# Shaping a helical minibinder against a bacterial cytoplasmic protein

The starting design is a 69-residue minibinder with three helices. It lays the first two across a largely hydrophobic β-sheet of its target, a cytoplasmic protein from a Pseudomonadota bacterium.

Target sequence: MVVGVCRLSLHFADSSSLKAKRQRLRRIVERCRSRFNAAVAEVADQDSWQRATVGVSVVGNAEAHVHSMLDGLLRFVEDLYLGQVLSTEREILHYSDDEELDPGLEVEGFEGWEPEEIRR

Starting binder: MSRGARVLELLLDIAEYEVRRDPGSEAAFRIMEAIRAALRKAERSGRDVEELRREFERLLREARRRRRQ

A model of the two together, with the target as the first chain:
Amino acid sequence: MVVGVCRLSLHFADSSSLKAKRQRLRRIVERCRSRFNAAVAEVADQDSWQRATVGVSVVGNAEAHVHSMLDGLLRFVEDLYLGQVLSTEREILHYSDDEELDPGLEVEGFEGWEPEEIRR
Amino acid sequence: MSRGARVLELLLDIAEYEVRRDPGSEAAFRIMEAIRAALRKAERSGRDVEELRREFERLLREARRRRRQ
Repeated sequence: MVVGVCRLSLHFADSSSLKAKRQRLRRIVERCRSRFNAAVAEVADQDSWQRATVGVSVVGNAEAHVHSMLDGLLRFVEDLYLGQVLSTEREILHYSDDEELDPGLEVEGFEGWEPEEIRR
Repeated sequence: MSRGARVLELLLDIAEYEVRRDPGSEAAFRIMEAIRAALRKAERSGRDVEELRREFERLLREARRRRRQ
């Protein structure tokens, strides 16, 4: 199992309220979750009018594929024109078979995510 | 704080949001599995992640509870 986790720092230069920022941020989050089947959340800067820190997690079978998904997600966020990506911080994590096999966790989630949308 | 603990905290923050929004989603299940794998790796390396494991187990119970509703 390969896990990509990314922290995005966003700036909303013309946002003049928490409501304005949160409205734009909600659209970014929902669009990313739908397009990439990724886990996406605001993880810091919740009280800032113009900044947000967004966490993203994706799971795949290969490091190159996970990088490709994160790269595609970052470009998608930029192309929404809802805010500016100031910086990104990315971690790629590899886990062995015995770390993945957990008798207490059901595997219902695995069937739902397929990397078909990033196929070459 | 170690790099592994920082990543676990980020994953848990994301997972809590997903569980609250859509506990039955594929994204919620997959991030919970990633956290479990990360905890097992940290524990096998001798790292003290007991607080993070307790937080994960609380979140897993929360996810199961929300799916029932």

In helix 1, binder L10, L11 and I14 cover target V5, V43, A39 and neighboring residues, flanked by salt bridges from binder R3 to target E91 and binder E18 to target R33. Helix 2 runs past target V59, V3 and Y95.

All structures and binding outcomes here are computed, not measured. Each trial makes substitutions in the best binder so far, the incumbent, and is compared with it.

## Trial 1: L11M

The L11M variant is predicted to bind tighter than the starting design and becomes the incumbent. Methionine keeps leucine's contact with target V5, while binder V7 and I31 lose contact with target L93 and S57, respectively. The contacts do not explain the gain, though an unbranched, flexible chain may fit the sheet more easily.

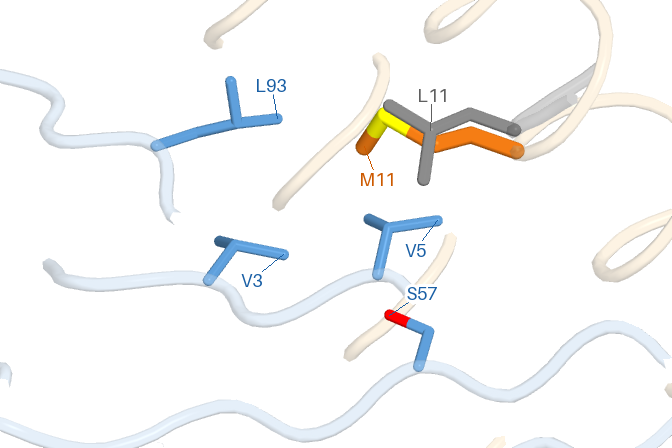
L11M near target V3, V5, S57 and L93, with the old side chain gray, the new one orange and target residues blue. Throughout, dashed lines are the polar contacts of just the one model drawn; the text follows the consensus of the predictions, so the two can differ.

## Trial 2: M11F

The M11F variant loses much of its predicted affinity. Methionine rests against target V5, but with phenylalanine the binder cannot be placed reliably. A site that accepts leucine and methionine probably lacks room for a rigid ring.

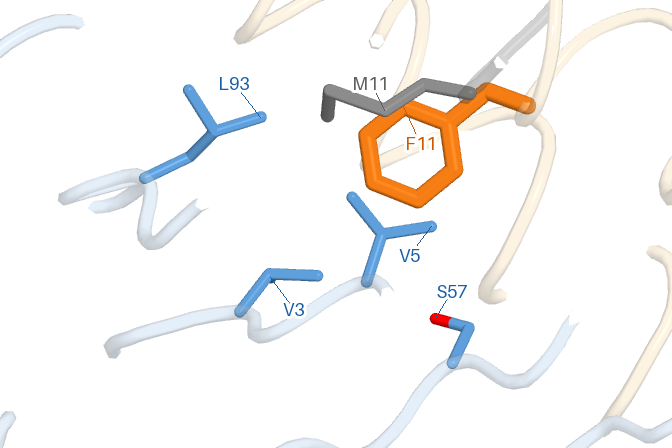
M11F near target V3, V5, S57 and L93.

## Trial 3: A37S/R64H

A37S/R64H appears to impair modelled binding. Serine still touches target Y95, as alanine did, but histidine does not hold arginine's contact with target G109. The binder shifts, and its F29 leaves target F110. Either substitution could be responsible.

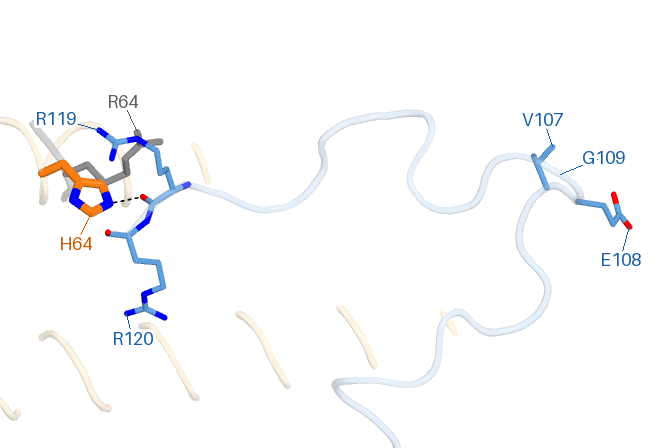
R64H near target V107, E108 and G109.

## Trial 4: L10R/F29Y

L10R/F29Y greatly weakens predicted binding, and the complex has no trustworthy arrangement. Binder L10 lay against target V5, R7 and V43, and binder F29 against target F110. Placing a charge between two valines and beside another arginine is plausibly costly, although the tyrosine may contribute.

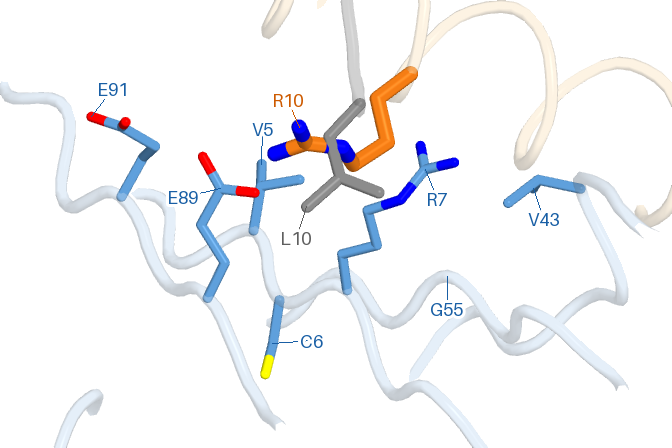
L10R near target V5, R7 and V43.

## Trial 5: I14L/A38M

Against the incumbent, I14L/A38M is predicted to bind far more weakly. Leucine keeps isoleucine's contacts with target A39, A41, G55 and V56 and adds V40 and S57, yet binder E18 loses its packing against target R33 and A39. Methionine gives up alanine's contact with target Y95 and only grazes L93. Touching more residues need not mean a better fit.

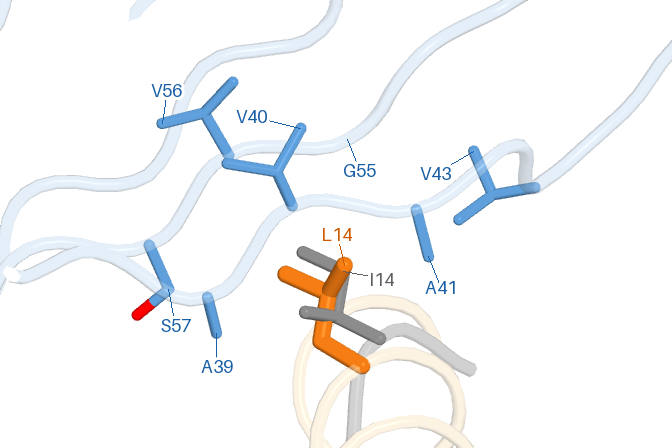
I14L near target A39, A41, G55 and V56.

## Trial 6: A34M/R64F

The A34M/R64F variant suffers a large loss of predicted affinity and finds no dependable placement. Binder A34 sat against target V3, and binder R64 against target G109. Methionine may overfill a space suited to alanine, but its effect cannot be separated from that of phenylalanine.

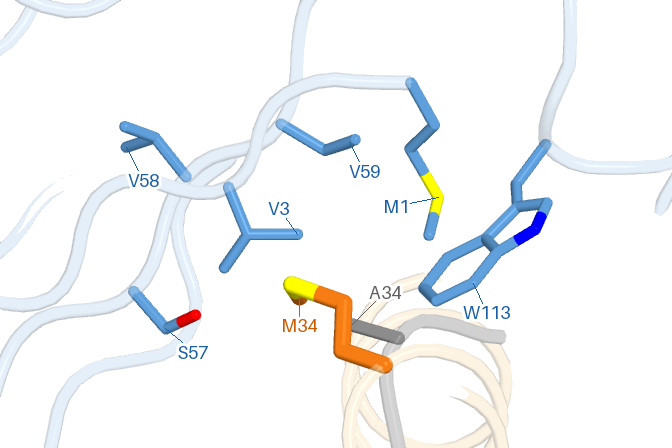
A34M near target V3, S57 and V59.

## Trial 7: R3V/M11V

R3V/M11V appears to impair modelled binding severely, leaving the binder's position uncertain. Valine at position 3 cannot form the salt bridge to target E91, and at position 11 it may be too short to cover target V5. Both are also β-branched, which helices tend to disfavor.

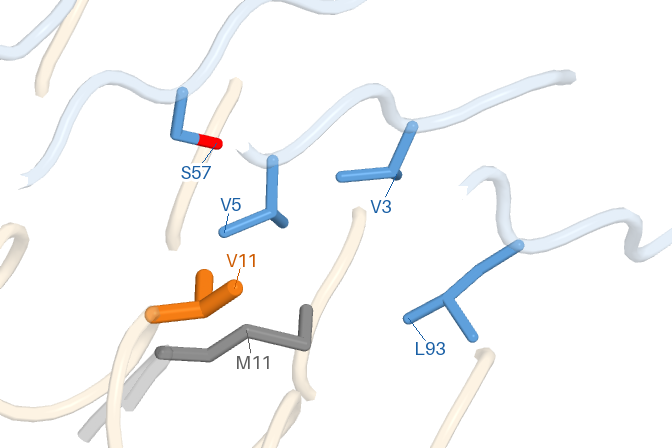
M11V near target V3, V5, S57 and L93.

## Trial 8: A38L/L60E

A38L/L60E strengthens predicted binding and becomes the incumbent. Alanine touched target Y95, whereas leucine reaches both Y95 and L93. Glutamate gives up the contact of binder L60 with target F110. The binder shifts, bringing its V7 against target V5 and L93 and its L8 against target W113. Fuller hydrophobic coverage is a plausible cause, though neither substitution is tested alone.

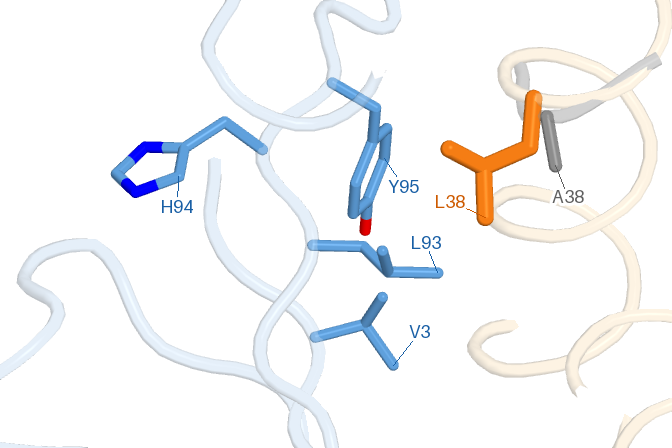
A38L near target V3, L93 and Y95, with the old binder laid onto the new pose.

## Trial 9: I31L/K41Q

Compared with the incumbent, I31L/K41Q is expected to bind tighter, and it takes over that role. Leucine keeps isoleucine's contact with target S57 but drops A39. Lysine hydrogen-bonded to the backbone of target H94 and touched V107 and F110; glutamine instead lies against Y95 and bonds to the backbone of S96. Binder R44 also gains a hydrogen bond to the backbone of target E99. These bonds may secure helix 2, but the credit belongs to the pair.

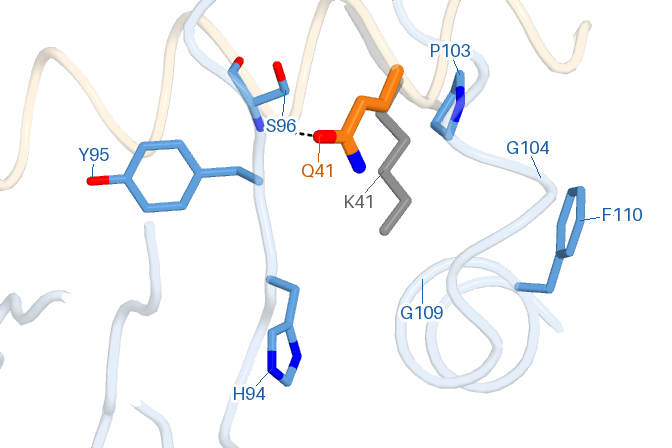
K41Q near target H94, Y95, S96 and F110.

## Trial 10: L10Y/E18Y

The L10Y/E18Y variant loses a great deal of predicted affinity. Binder Y10 keeps target V5 and R7 and hydrogen-bonds to E89, but leaves V43. Binder Y18 retains the bond to the backbone of target V40 and replaces the R33 salt bridge with a hydrogen bond. New salt bridges elsewhere do not compensate, perhaps because the rings fit the sheet poorly.

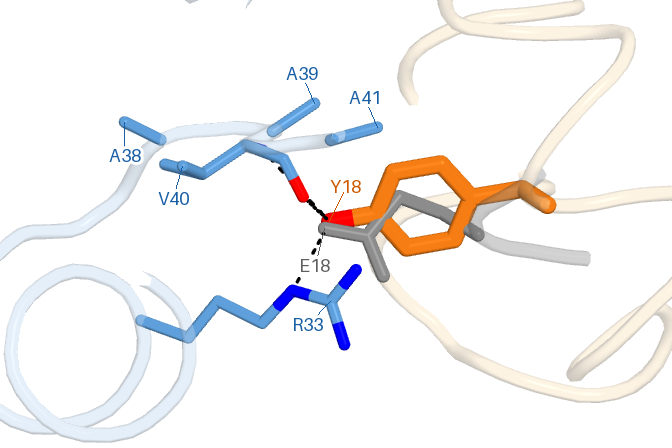
E18Y near target R33, A39 and V40.

## Trial 11: L38A/R47K

L38A/R47K appears to impair modelled binding greatly. Alanine loses leucine's contacts with target L93 and Y95, touching F110 instead. Lysine stays against target W113 but lacks arginine's hydrogen bond to its backbone and salt bridge with E114. The result agrees with a role for binder L38, although the lost polar contacts could matter as much.

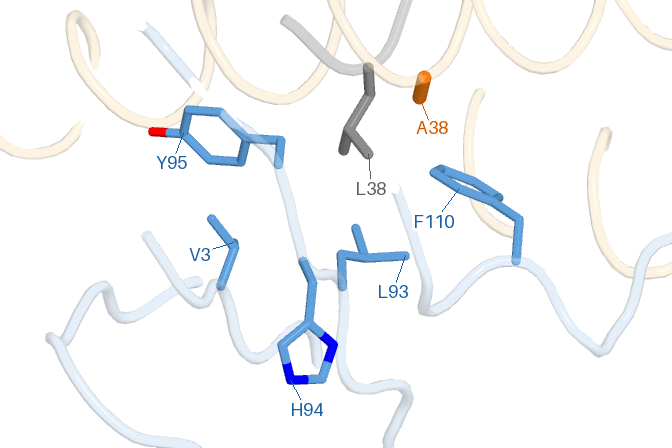
L38A near target L93, Y95 and F110.

## Trial 12: E18V/A37L

E18V/A37L sharply weakens predicted binding. Valine keeps target A39 but cannot make glutamate's salt bridge to R33 or hydrogen bond to the V40 backbone. Leucine touches target M1 as well as Y95. The binder shifts, and helix 1 loses its contacts with target G112, W113 and E116, so the damage may extend well beyond the substituted sites.

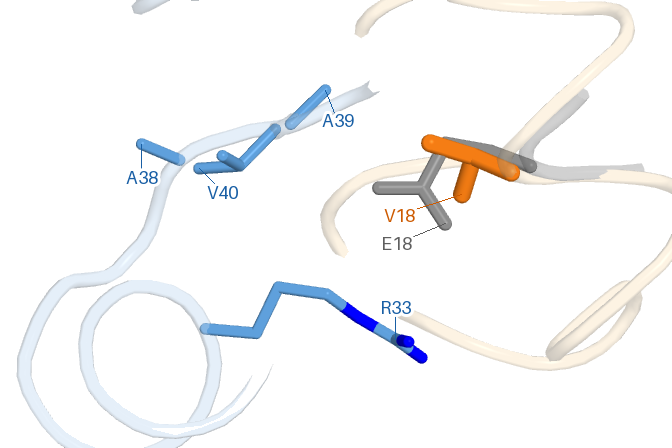
E18V near target R33, A39 and V40.

## Trial 13: S2F/R30I

Relative to the incumbent, S2F/R30I is predicted to bind more weakly. The new side chains keep the old partners, target W113 and V59 respectively. However, binder G4 loses its backbone hydrogen bond with target G112, and binder R6 its salt bridge with target E116. The bulky phenylalanine may disturb this part of the target's tail.

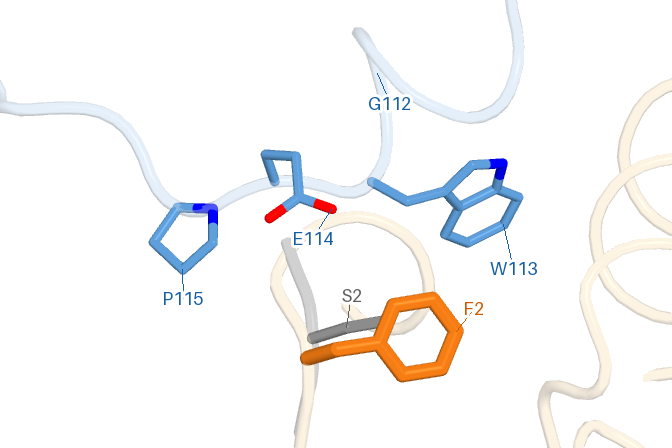
S2F near target G112, W113 and E114.

## Trial 14: R30Q

The R30Q variant keeps about the same predicted affinity, so the incumbent stays. Glutamine touches target V59 as arginine did, which suggests that the contact needs no positive charge. Near target E99, a salt bridge from binder R40 replaces the hydrogen bond from binder R44.

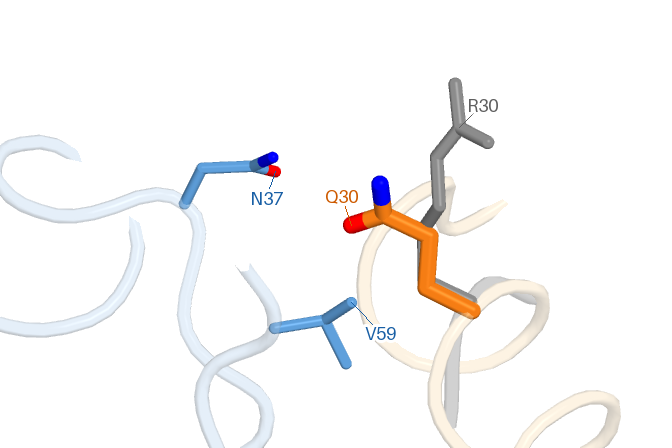
R30Q near target N37 and V59.

## Trial 15: L8S/I14Q

L8S/I14Q appears to impair modelled binding severely, and no reliable complex emerges. Binder L8 lay against target W113, and binder I14 against target A39, G55 and V56. Both substitutions put polar groups where nonpolar surfaces met, probably making those surfaces harder to bury.

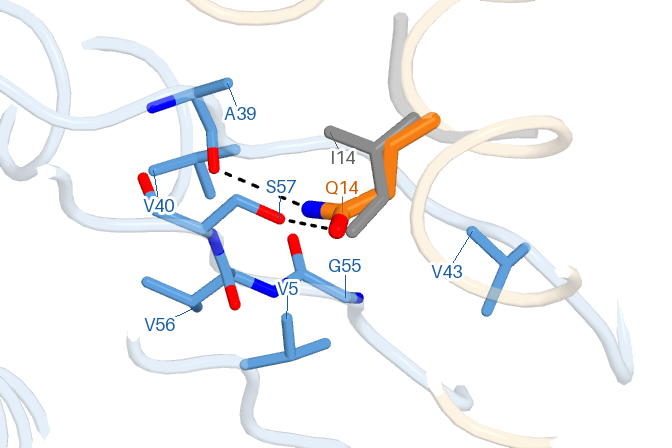
I14Q near target A39, G55 and V56.

## Trial 16: E18V

E18V alone leaves predicted binding essentially unchanged, and the incumbent is retained. Valine again keeps target A39 and loses the polar bonds to R33 and V40. Binder D22 takes up a salt bridge with target R33, and the like-charged binder R21 moves away from it, which may offset the loss. E18V by itself therefore does not account for trial 12.

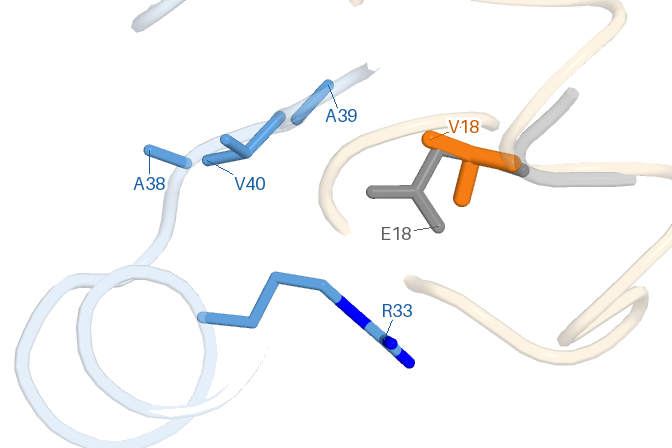
E18V near target R33, A38, A39 and V40.

## Trial 17: A37L

The A37L variant is predicted to bind more weakly than the incumbent. Leucine keeps alanine's contact with target Y95 and extends to S96 and D97, polar neighbors that probably suit it poorly. The loss is smaller than in trial 12, suggesting that A37L and E18V do more harm together than apart.

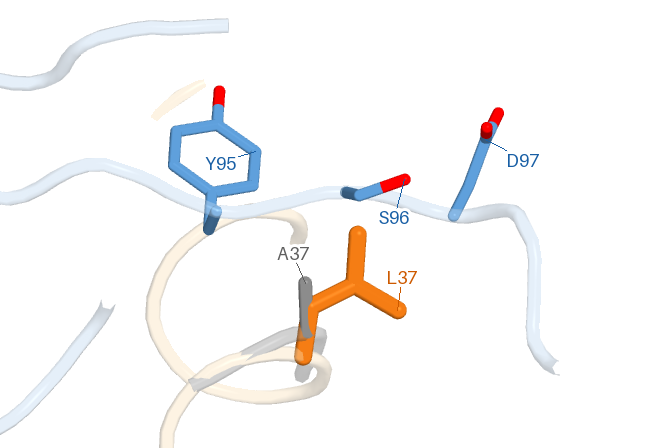
A37L near target Y95, S96 and D97.

## The resulting design

The best design is the incumbent from trial 9, carrying L11M/I31L/A38L/K41Q/L60E. Its interface is modelled with confidence, and it is predicted to bind far better than the starting design.

Final binder: MSRGARVLELMLDIAEYEVRRDPGSEAAFRLMEAIRALLRQAERSGRDVEELRREFERLEREARRRRRQ

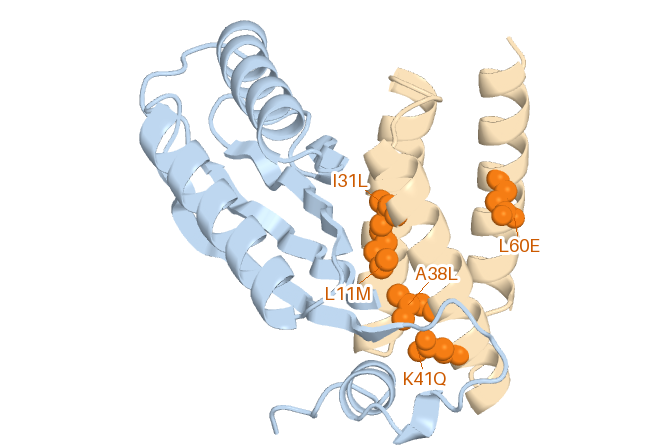
The whole final complex, with the target pale blue, the binder pale orange and side chains that differ from the start as orange spheres.

## What this target wants

The predictions favor nonpolar side chains of moderate size over the target's sheet: binder L10 on V5 and V43, binder M11 on V3 and V5, binder I14 on A39, G55 and V56, and binder L38 on L93 and Y95. Alanine is favored at binder position 37, beside target Y95, and probably at 34, over target V3. Binder L31 and Q41 are favored as a pair, with the glutamine bonding to the backbone of target S96.

At the edges, the best model pairs binder R3 with target E91 and holds the target's tail around W113 through binder S2, G4, R6, L8 and R47. Binder positions 18 and 30 are more forgiving, accepting valine and glutamine respectively.

The predictions argue against phenylalanine at position 11 and leucine at 37. Less certainly, because those substitutions came in pairs, they disfavor arginine or tyrosine at 10, valine at 11, leucine or glutamine at 14, and methionine at 34. Throughout, they favor a close fit over added bulk.